# Antibody Fv mutants against a DUF6429 domain-containing protein

Target, a bacterial DUF6429 domain-containing protein: MEEKIKELTLLLMYLTSFTERGYDVKKAWKGYDFDIMNNLDEQGFINSGRNRNKSVVITEDGEKYAEELIKKYGVEQ

Starting Fv: VH: EVQLVQSGAEVKKPGASVKVSCKASGYTFTDYNIHWVRQAPGQGLEWIGYIILPIDKPTYARKFQGRVTMTADTSTSTVYMELSSLRSEDTAVYYCARFLKPSQRSLAYWGQGTLVTVSS VL: DVQVTQSPSSLSASVGDRVTITCRSSQSIDDEDLFNYISWYLHKPGKAPQLLIYENSNRASGVPDRFSGSGSGTDFTLTISSLQPEDFATYYCQQFYRSIMTFGQGTKVEIK

The two are predicted to dock like this:
């Protein structure tokens, strides 16, 4: 269950992600469970940078993971 | 204690394939990616690629694209690297390695190395 | 792809000497949305490489304080303040950027 919640959190971050200024870096807003966000950061799937930012970067590894999660959970894009 | 233990030395003919294993212990296997790096005699370190765990999704260096396959078996905490269409210049010591922490992108833990010799 | 270039290719030094190795990246490390850093490794024949420095300037656990890393932008250095007999080895810098890892060509440090 905890692993599934973490997966669905990353997937939701990816599905609601946005880009800034026309470059290919995907970002997501903070606001998910603190322990899950820290775990995703430690695993290298997101990068929260400085504590003051309202958003985090979804890393290229995180995007690859989320694309596999789309398949796993049967999410239509 | 983090350990990466690789399979033993291999001798191959040109045109054959080799599959090197890397068994991980001392940590949660799916929390970290595994990288493969080689060093041919008289040459520097050369990155081959890495595999994202738990999704079993590799990324390969351009030089090796089409000749390398990386897979994982989570039930045995083992990663495999297979290199096909071997040539004499593929003679090298092959290492598996893991980041210190995934976010720090530095290879802190290394296997002992596997010598692969390709000779006619 | 990002390239990293080391100099010198080799050097000879005596125990106690100060040694400096440089690494230049074709891409700036300080990209504001990506946390790409230089790492330094020590490699001896018959042994696995050993991480010395991560994130440009942080020593890995157990690495003596005679090893230091510095630099920013495209130019980085590894300094050994007082070379010891165990420090003869080949040294590599490394960058991991946009899922691609690149090593410098190496610097062989030989003890006179």
């Amino acid at each position: 269950m905890e692993e599934k919640i973490k997966e669905l959190t990353l997937l939701l971050m990816y599905l609601t992600s946005f880009t800034e200024r026309g470059y290919d870096v995907k970002k997501a807003w903070k606001g998910y469970d603190f322990d899950i966000m820290n775990n995703l950061d430690e695993q290298g799937f997101i990068n929260s940078g400085r504590n003051r930012n309202k958003s985090v970067v979804i890393t290229e590894d995180g995007e690859k993971y989320a694309e596999e999660l789309i398949k796993k959970y049967g999410v239509e894009q | 204690e983090v350990q990466l233990v690789q399979s033993g030395a291999e001798v191959k003919k040109p045109g054959a394939s080799v599959k090197v294993s890397c068994k991980a212990s001392g940590y949660t296997f799916t929390d970290y990616n595994i990288h493969w790096v080689r060093q041919a005699p008289g040459q520097g370190l050369e990155w081959i690629g890495y595999i994202i765990l738990p999704i079993d999704k590799p990324t390969y260096a351009r030089k090796f694209q089409g000749r390398v396959t990386m897979t994982a078996d989570t039930s045995t905490s083992t990663v495999y690297m297979e290199l096909s269409s071997l040539r004499s210049e593929d003679t090298a010591v092959y290492y598996c390695a893991r980041f210190l922490k995934p976010s720090q992108r530095s290879l802190a833990y290394w296997g002992q190395g596997t010598l692969v010799t390709v000779s006619s | 792809d990002v390239q990293v270039t080391q100099s010198p290719s080799s050097l000879s030094a005596s125990v106690g000497d100060r040694v400096t190795i440089t690494c230049r990246s074709s891409q700036s490390i300080d990209d504001e949305d990506l946390f790409n850093y230089i790492s330094w490794y020590l490699h001896k024949p018959g042994k696995a490489p050993q991480l010395l420095i991560y994130e440009n300037s942080n020593r890995a656990s157990g690495v003596p304080d005679r090893f230091s890393g510095s630099g920013s932008g495209t130019d980085f250095t590894l300094t050994i303040s007082s070379l010891q007999p165990e420090d003869f080895a080949t040294y590599y810098c490394q960058q991991f950027y946009r899922s691609i890892m690149t090593f410098g060509q190496g610097t062989k440090v030989e003890i006179k």

Structures and outcomes here are computed rather than measured, so every effect on binding is a prediction. Numbering is sequential along each chain. Binder residues carry a VH or VL label, and residues without one belong to the target.

The site centres on a target helix presenting acidic Glu60, Asp61 and Glu68 alongside Lys64 and Tyr65. In the starting design, CDR-H2 and CDR-L3 lie against this helix, CDR-H3 meets another helical stretch at Glu42 and Gln43, and CDR-H1 reaches both. CDR-L1 contacts the loop residues Tyr23 and Asn47, plus Lys27 on a strand.

## 1. VH p.Tyr50Phe and VH p.Ile55Met

Together, these substitutions greatly reduce predicted affinity relative to the starting design and are dropped. VH Tyr50 rests against Asp61 and hydrogen-bonds to it, while VH Ile55 lies on Tyr65 and Glu68. Phenylalanine lacks the bonding hydroxyl, and methionine is longer and more flexible than isoleucine. Either could hurt, but the mutant has no reliable modelled placement.

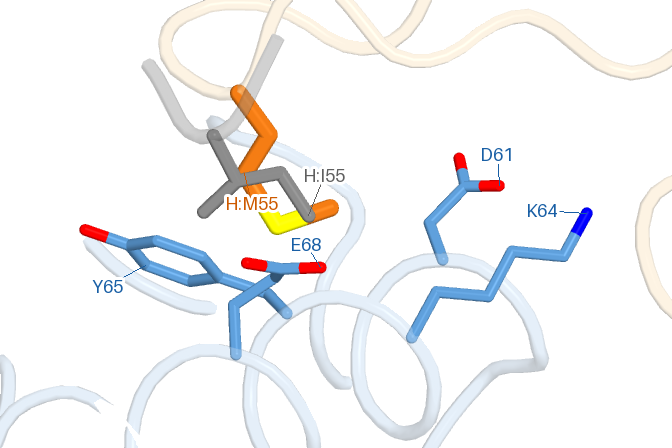
VH p.Ile55Met near Asp61, Lys64, Tyr65 and Glu68, with the old side chain gray, the new one orange and target residues blue. Each close-up shows one of several predicted models, with close polar atoms joined by dashes; some don't hold up in repeat predictions, and the text doesn't count them.

## 2. VH p.Pro102Arg

Introducing VH p.Pro102Arg leaves predicted affinity about the same, and the starting design stays. The proline sits against Glu42 and Gln43, whereas arginine only grazes Asn38 and Glu42. The Fv shifts, bringing VH Gln104 onto Gly44 and adding hydrogen bonds from the VH Asp31 backbone to Gln43 and from VL Ser99 to Asp61. These may offset the lost packing.

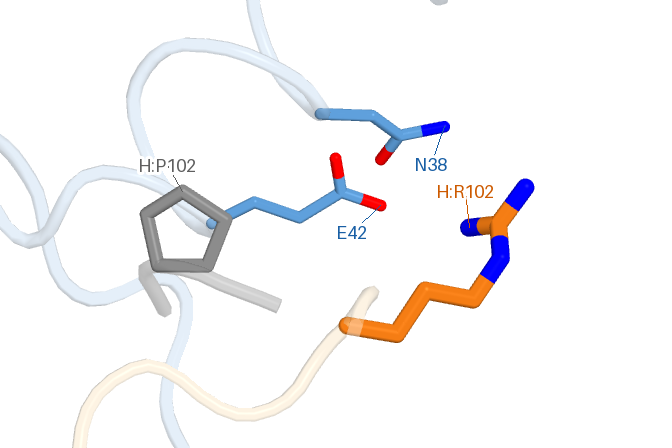
VH p.Pro102Arg near target Asn38 and Glu42, with the old binder overlaid on the new pose.

## 3. VH p.Ile55Gly and VH p.Pro102Tyr

There is reason to expect that this pair makes binding much weaker, so it is not kept. Glycine removes the side chain covering Tyr65 and Glu68, and tyrosine puts a large ring where compact proline meets Glu42 and Gln43. Both mutations may also loosen their loops. No dependable pose emerges, and their effects cannot be separated.

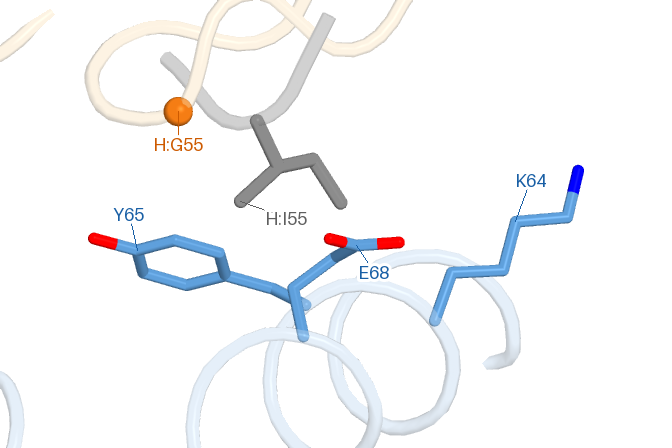
VH p.Ile55Gly beside target Lys64, Tyr65 and Glu68.

## 4. VH p.Ile52Trp

After VH p.Ile52Trp, the binder is predicted to hold the target far more loosely than the best design so far does. VH Ile52, which is retained, fits against Phe45, Asp61 and Lys64. The mutant's placement is uncertain, but a likely explanation is that this space cannot accommodate tryptophan's broad indole ring.

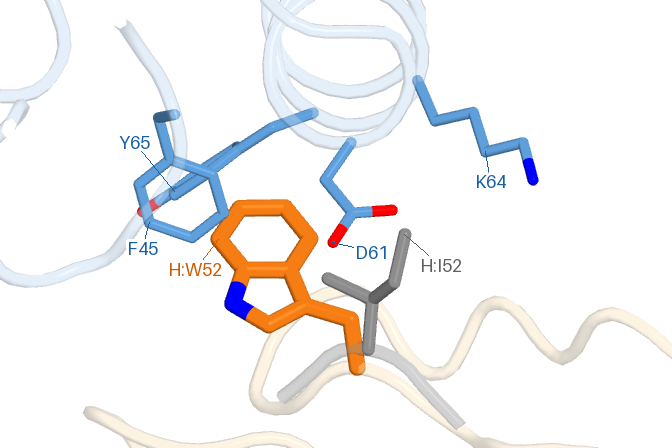
VH p.Ile52Trp overlaid on the earlier pose, with target Phe45, Asp61, Lys64 and Tyr65.

## 5. VH p.Asp31Ile and VH p.Tyr50Glu

In predicted binding, this mutant is impaired, and it is set aside. Isoleucine cannot reproduce the side-chain hydrogen bond from VH Asp31 to Gln43. Glutamate replaces the ring and hydroxyl of VH Tyr50 with a negative charge that could repel Asp61. Both explanations rest on the old contacts, since the new arrangement is unresolved.

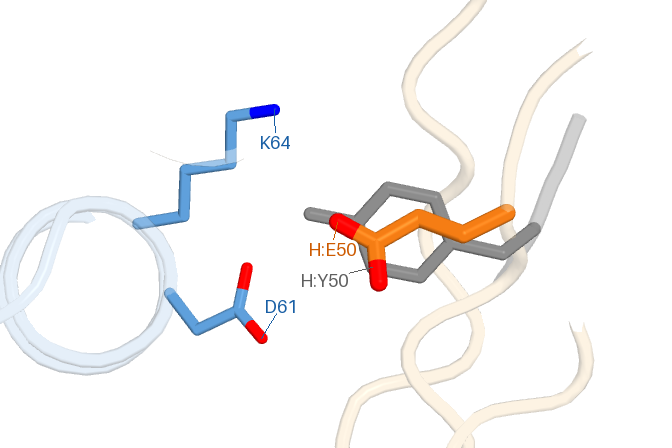
VH p.Tyr50Glu beside target Asp61 and Lys64.

## 6. VH p.Arg105Tyr and VL p.Arg98His

The takeaway for this pair is that predicted binding deteriorates sharply, and neither mutation is kept. VH Arg105 only brushes Thr59, but VL Arg98 lies against Glu60 and forms a salt bridge with it. Histidine, shorter and mostly neutral, would probably lose that bridge. Removing both arginines may also weaken attraction to this acidic surface, although no trustworthy pose confirms either idea.

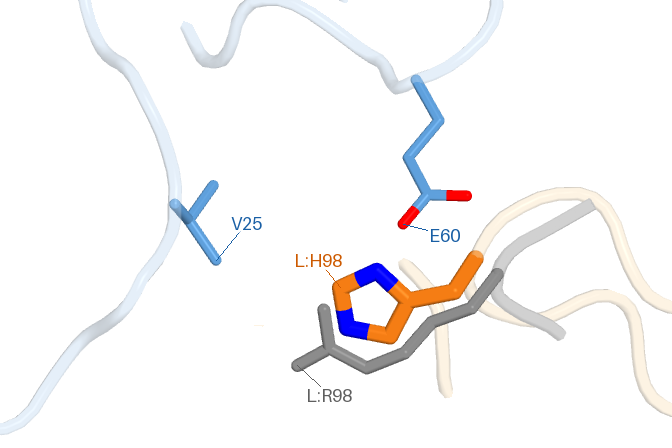
VL p.Arg98His beside target Val25 and Glu60.

## 7. VH p.Tyr50Thr and VH p.Ser103Asn

These substitutions reduce computed affinity and are dropped. Threonine has a hydroxyl but is probably too short to reach Asp61 as VH Tyr50 does. VH Ser103 makes only glancing contact with Asp41, Glu42 and Gly44, where a larger amide might crowd. The mutant cannot be placed with confidence, so the cause remains open.

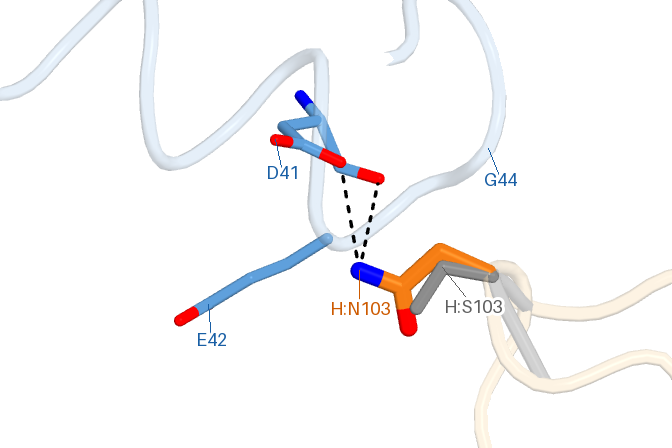
VH p.Ser103Asn near target Asp41, Glu42 and Gly44.

## 8. VL p.Phe35Tyr and VL p.Ser99Gln

Introducing these mutations keeps predicted affinity about level, and the starting design remains the best so far. Originally, VL Phe35 rests on Asn47 and Gly49, and VL Ser99 hydrogen-bonds to Glu60 and Lys64.

The mutant docks differently. VL Tyr35 lies against Phe34, Met37, Asn38, Asp41 and Ser48 and hydrogen-bonds to the Asn38 backbone, while VL Gln99 meets Gly44. The tie therefore says little about how either residue suits the original pose.

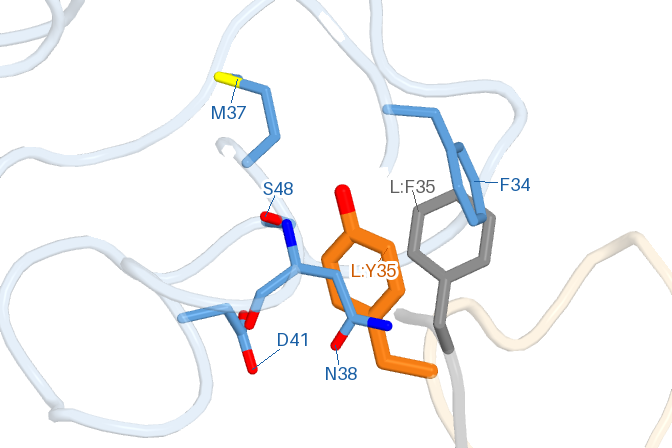
VL p.Phe35Tyr with target Phe34, Met37, Asn38, Asp41 and Ser48, the old binder overlaid on the new pose.

## 9. VH p.Asn33Ser and VH p.Lys57Arg

This pair is expected to make binding stronger, and both mutations are carried forward. VH Lys57 forms a salt bridge with Glu68 but sits near the positive Lys71. Arginine bridges both Glu67 and Glu68 and lies against Lys64, a role that suits its broad guanidinium group.

Serine gives up the hydrogen bond from VH Asn33 to Asp61, and VH Tyr50 loses its packing there. Elsewhere, salt bridges appear from VH Arg105 to Glu60 and from VL Arg98 to Asp24. The added charge pairing plausibly outweighs the losses, though neither mutation is tested alone.

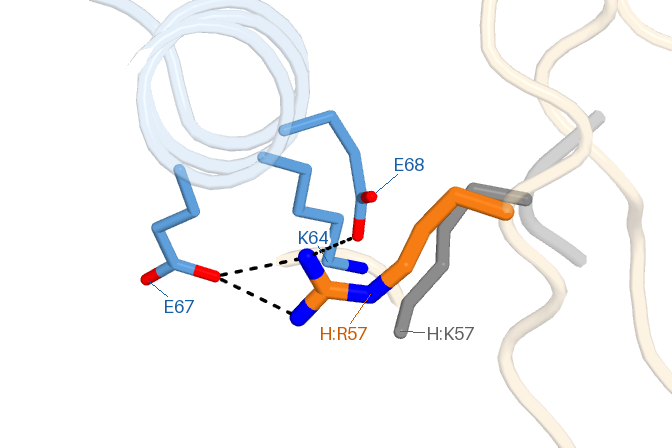
VH p.Lys57Arg beside target Lys64, Glu67 and Glu68.

## 10. VH p.Pro102Thr and VL p.Phe35Ser

After these mutations, the modelled hold on the target is looser than that of mutant 9, which stays the best so far. There, VH Pro102 touches Gln43 and VL Phe35 covers Asn47 and Thr59. Small polar replacements could give up packing at both places, but the mutant yields no reliable structure to check.

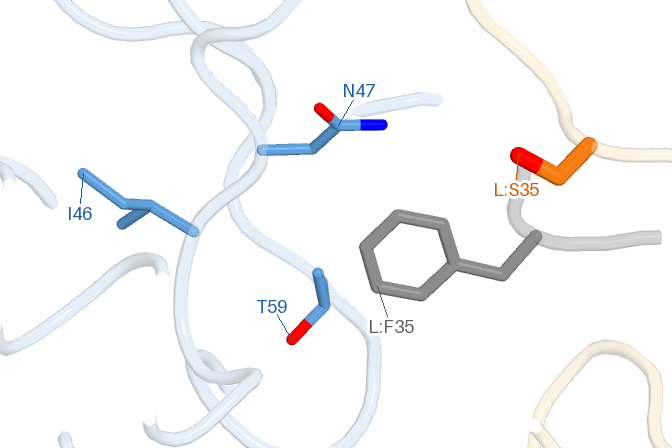
VL p.Phe35Ser overlaid on the earlier pose, with target Ile46, Asn47 and Thr59.

## 11. VL p.Ser99Asp

In predicted binding, the VL p.Ser99Asp mutant is greatly improved and becomes the best design so far. Serine's hydrogen bond to Lys64 becomes a salt bridge, and aspartate also lies against Glu60 despite their like charges. VH Tyr50 regains its packing on Asp61, VH Arg105 trades its Glu60 bridge for a hydrogen bond to the Gly44 backbone, and the VL Asp33 backbone bonds to Asn47.

Pairing with Lys64, together with these adjustments, appears to outweigh the repulsion. Even a largely acidic helix can offer a good position for an acid.

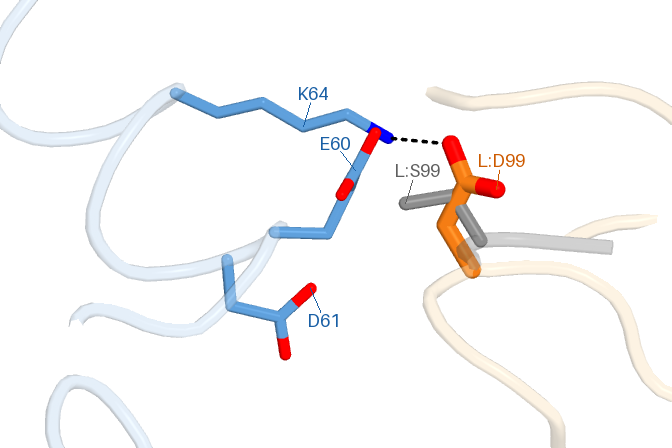
VL p.Ser99Asp beside target Glu60, Asp61 and Lys64.

## 12. VH p.Arg57Glu and VL p.Asp33Tyr

The takeaway here is that computed binding deteriorates severely, so mutant 11 stays. Reversing the charge of VH Arg57 removes its bridges to Glu67 and Glu68 and leaves an acid beside Glu68, a likely penalty. VL Asp33 hydrogen-bonds to Tyr23 and, through its backbone, to Asn47. Tyrosine bonds to Asn53 instead while keeping contact with Val57, an exchange that may also contribute.

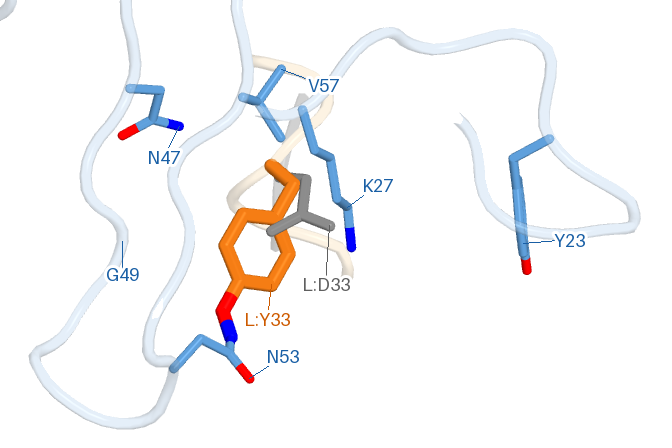
VL p.Asp33Tyr with target Tyr23, Lys27, Asn47, Asn53 and Val57.

## 13. VH p.Tyr50Arg and VH p.Arg57Lys

These substitutions greatly reduce predicted affinity and are discarded. VH Arg50 gains a salt bridge to Asp61, but the tyrosine's packing there disappears, as does that of VH Ile52. VL Asp99 now sits near the like-charged Asp61. VH Lys57 keeps the Glu68 bridge, loses the one to Glu67 and again approaches Lys71. The new salt bridge apparently cannot repay these combined costs.

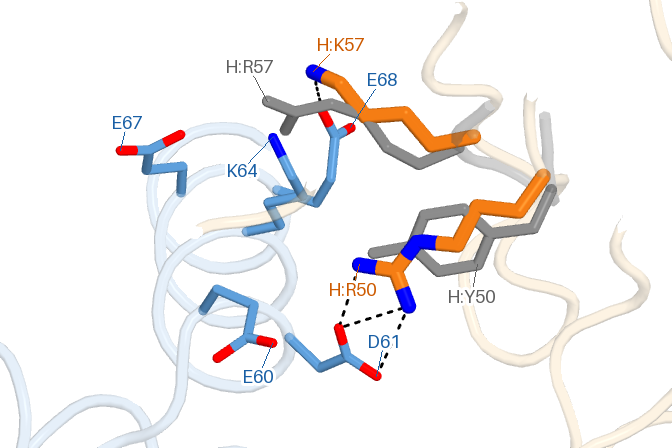
VH p.Arg57Lys and VH p.Tyr50Arg with target Glu60, Asp61, Lys64, Glu67 and Glu68.

## 14. VH p.Ser33Asn and VH p.Pro54Ile

Introducing this pair raises predicted affinity above that of mutant 11, and both mutations are kept. VH Ser33 has no consistent target contact, and the longer asparagine restores the hydrogen bond to Asp61. Isoleucine rests on Tyr65 as proline does, perhaps fitting its ring better.

Hydrogen bonds also form from VH Tyr50 to Lys64 and from VL Tyr37 to target Arg50, while VH Arg105 loses its bond to Gly44. The gain could come from either mutation or both.

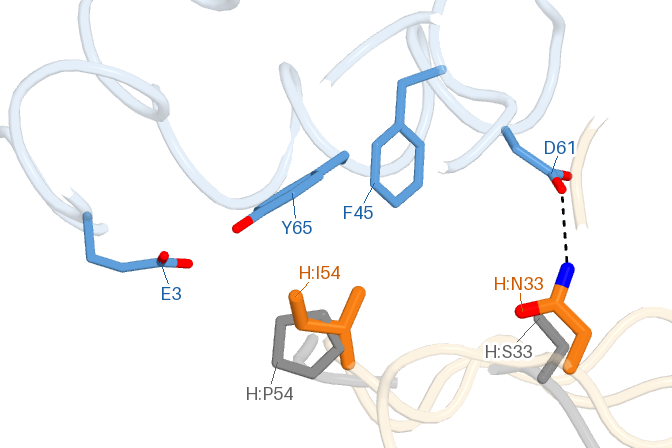
VH p.Pro54Ile and VH p.Ser33Asn with target Glu3, Phe45, Asp61 and Tyr65.

## 15. VH p.Pro102Asn

There is reason to expect that VH p.Pro102Asn makes binding far weaker than in mutant 14, so it is dropped. Proline's packing against Glu42 and Gln43 dwindles to a faint contact with Glu42. The Fv shifts, with VH Ile52 meeting Phe45, VH Lys101 meeting Glu42 and VH Gln104 bonding to the Asp41 backbone.

Lost packing or loop rigidity may matter. However, arginine is tolerated here in the starting design, and the contacts do not fully explain the difference.

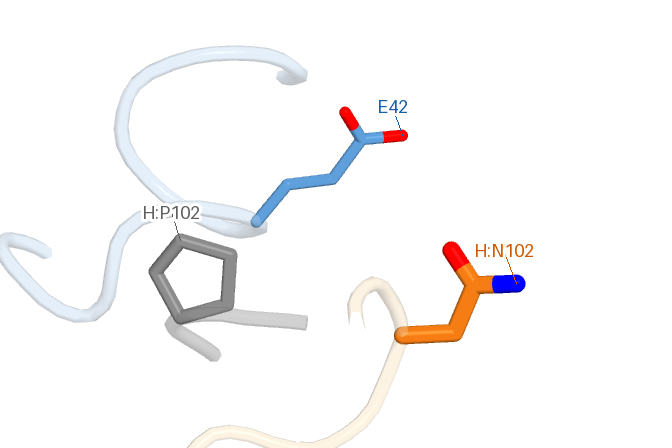
VH p.Pro102Asn near target Glu42, with the old binder overlaid on the new pose.

## The final design and what the target wants

The best design overall is mutant 14: VH: EVQLVQSGAEVKKPGASVKVSCKASGYTFTDYNIHWVRQAPGQGLEWIGYIILIIDRPTYARKFQGRVTMTADTSTSTVYMELSSLRSEDTAVYYCARFLKPSQRSLAYWGQGTLVTVSS VL: DVQVTQSPSSLSASVGDRVTITCRSSQSIDDEDLFNYISWYLHKPGKAPQLLIYENSNRASGVPDRFSGSGSGTDFTLTISSLQPEDFATYYCQQFYRDIMTFGQGTKVEIK

It is predicted to bind far more strongly than the start, with a confidently modelled interface. Its net mutations are VH p.Pro54Ile, VH p.Lys57Arg and VL p.Ser99Asp.

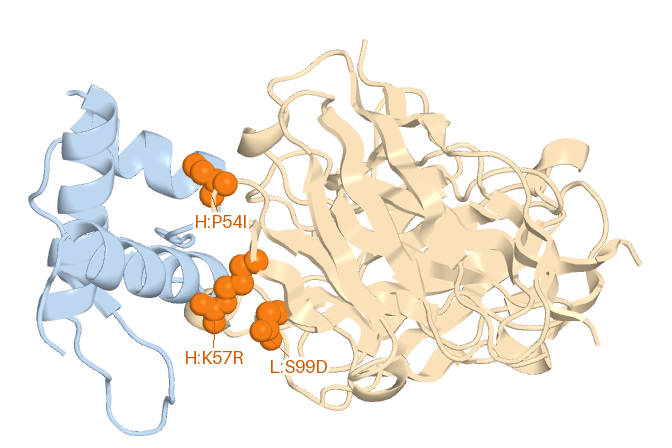
The final complex, with the target pale blue, the binder pale orange and side chains that differ from the start as orange spheres.

The predictions favor charges matched residue by residue along the main helix: arginine at VH 57 for Glu67 and Glu68, arginine at VL 98 for Glu60 and nearby Asp24, and aspartate at VL 99 for Lys64. That aspartate is the only improvement isolated by a single mutation.

They also favor neutral hydrogen-bond donors for Asp61, namely VH Asn33 and VH Tyr50, and medium-sized hydrophobic side chains against the helix, with isoleucine at VH 52, 54 and 55. Compact VH Pro102 covers Glu42 and Gln43. In CDR-L1, acidic VL Asp33 pairs with Lys27, while aromatic VL Phe35 and VL Tyr37 meet target Asn47 and Arg50.

The clearest changes to avoid are tryptophan at VH 52 and asparagine at VH 102. On the less direct evidence of paired mutations, the predictions also disfavor replacing VH Tyr50, VH Ile55 or VL Arg98, or placing an acid at VH 57.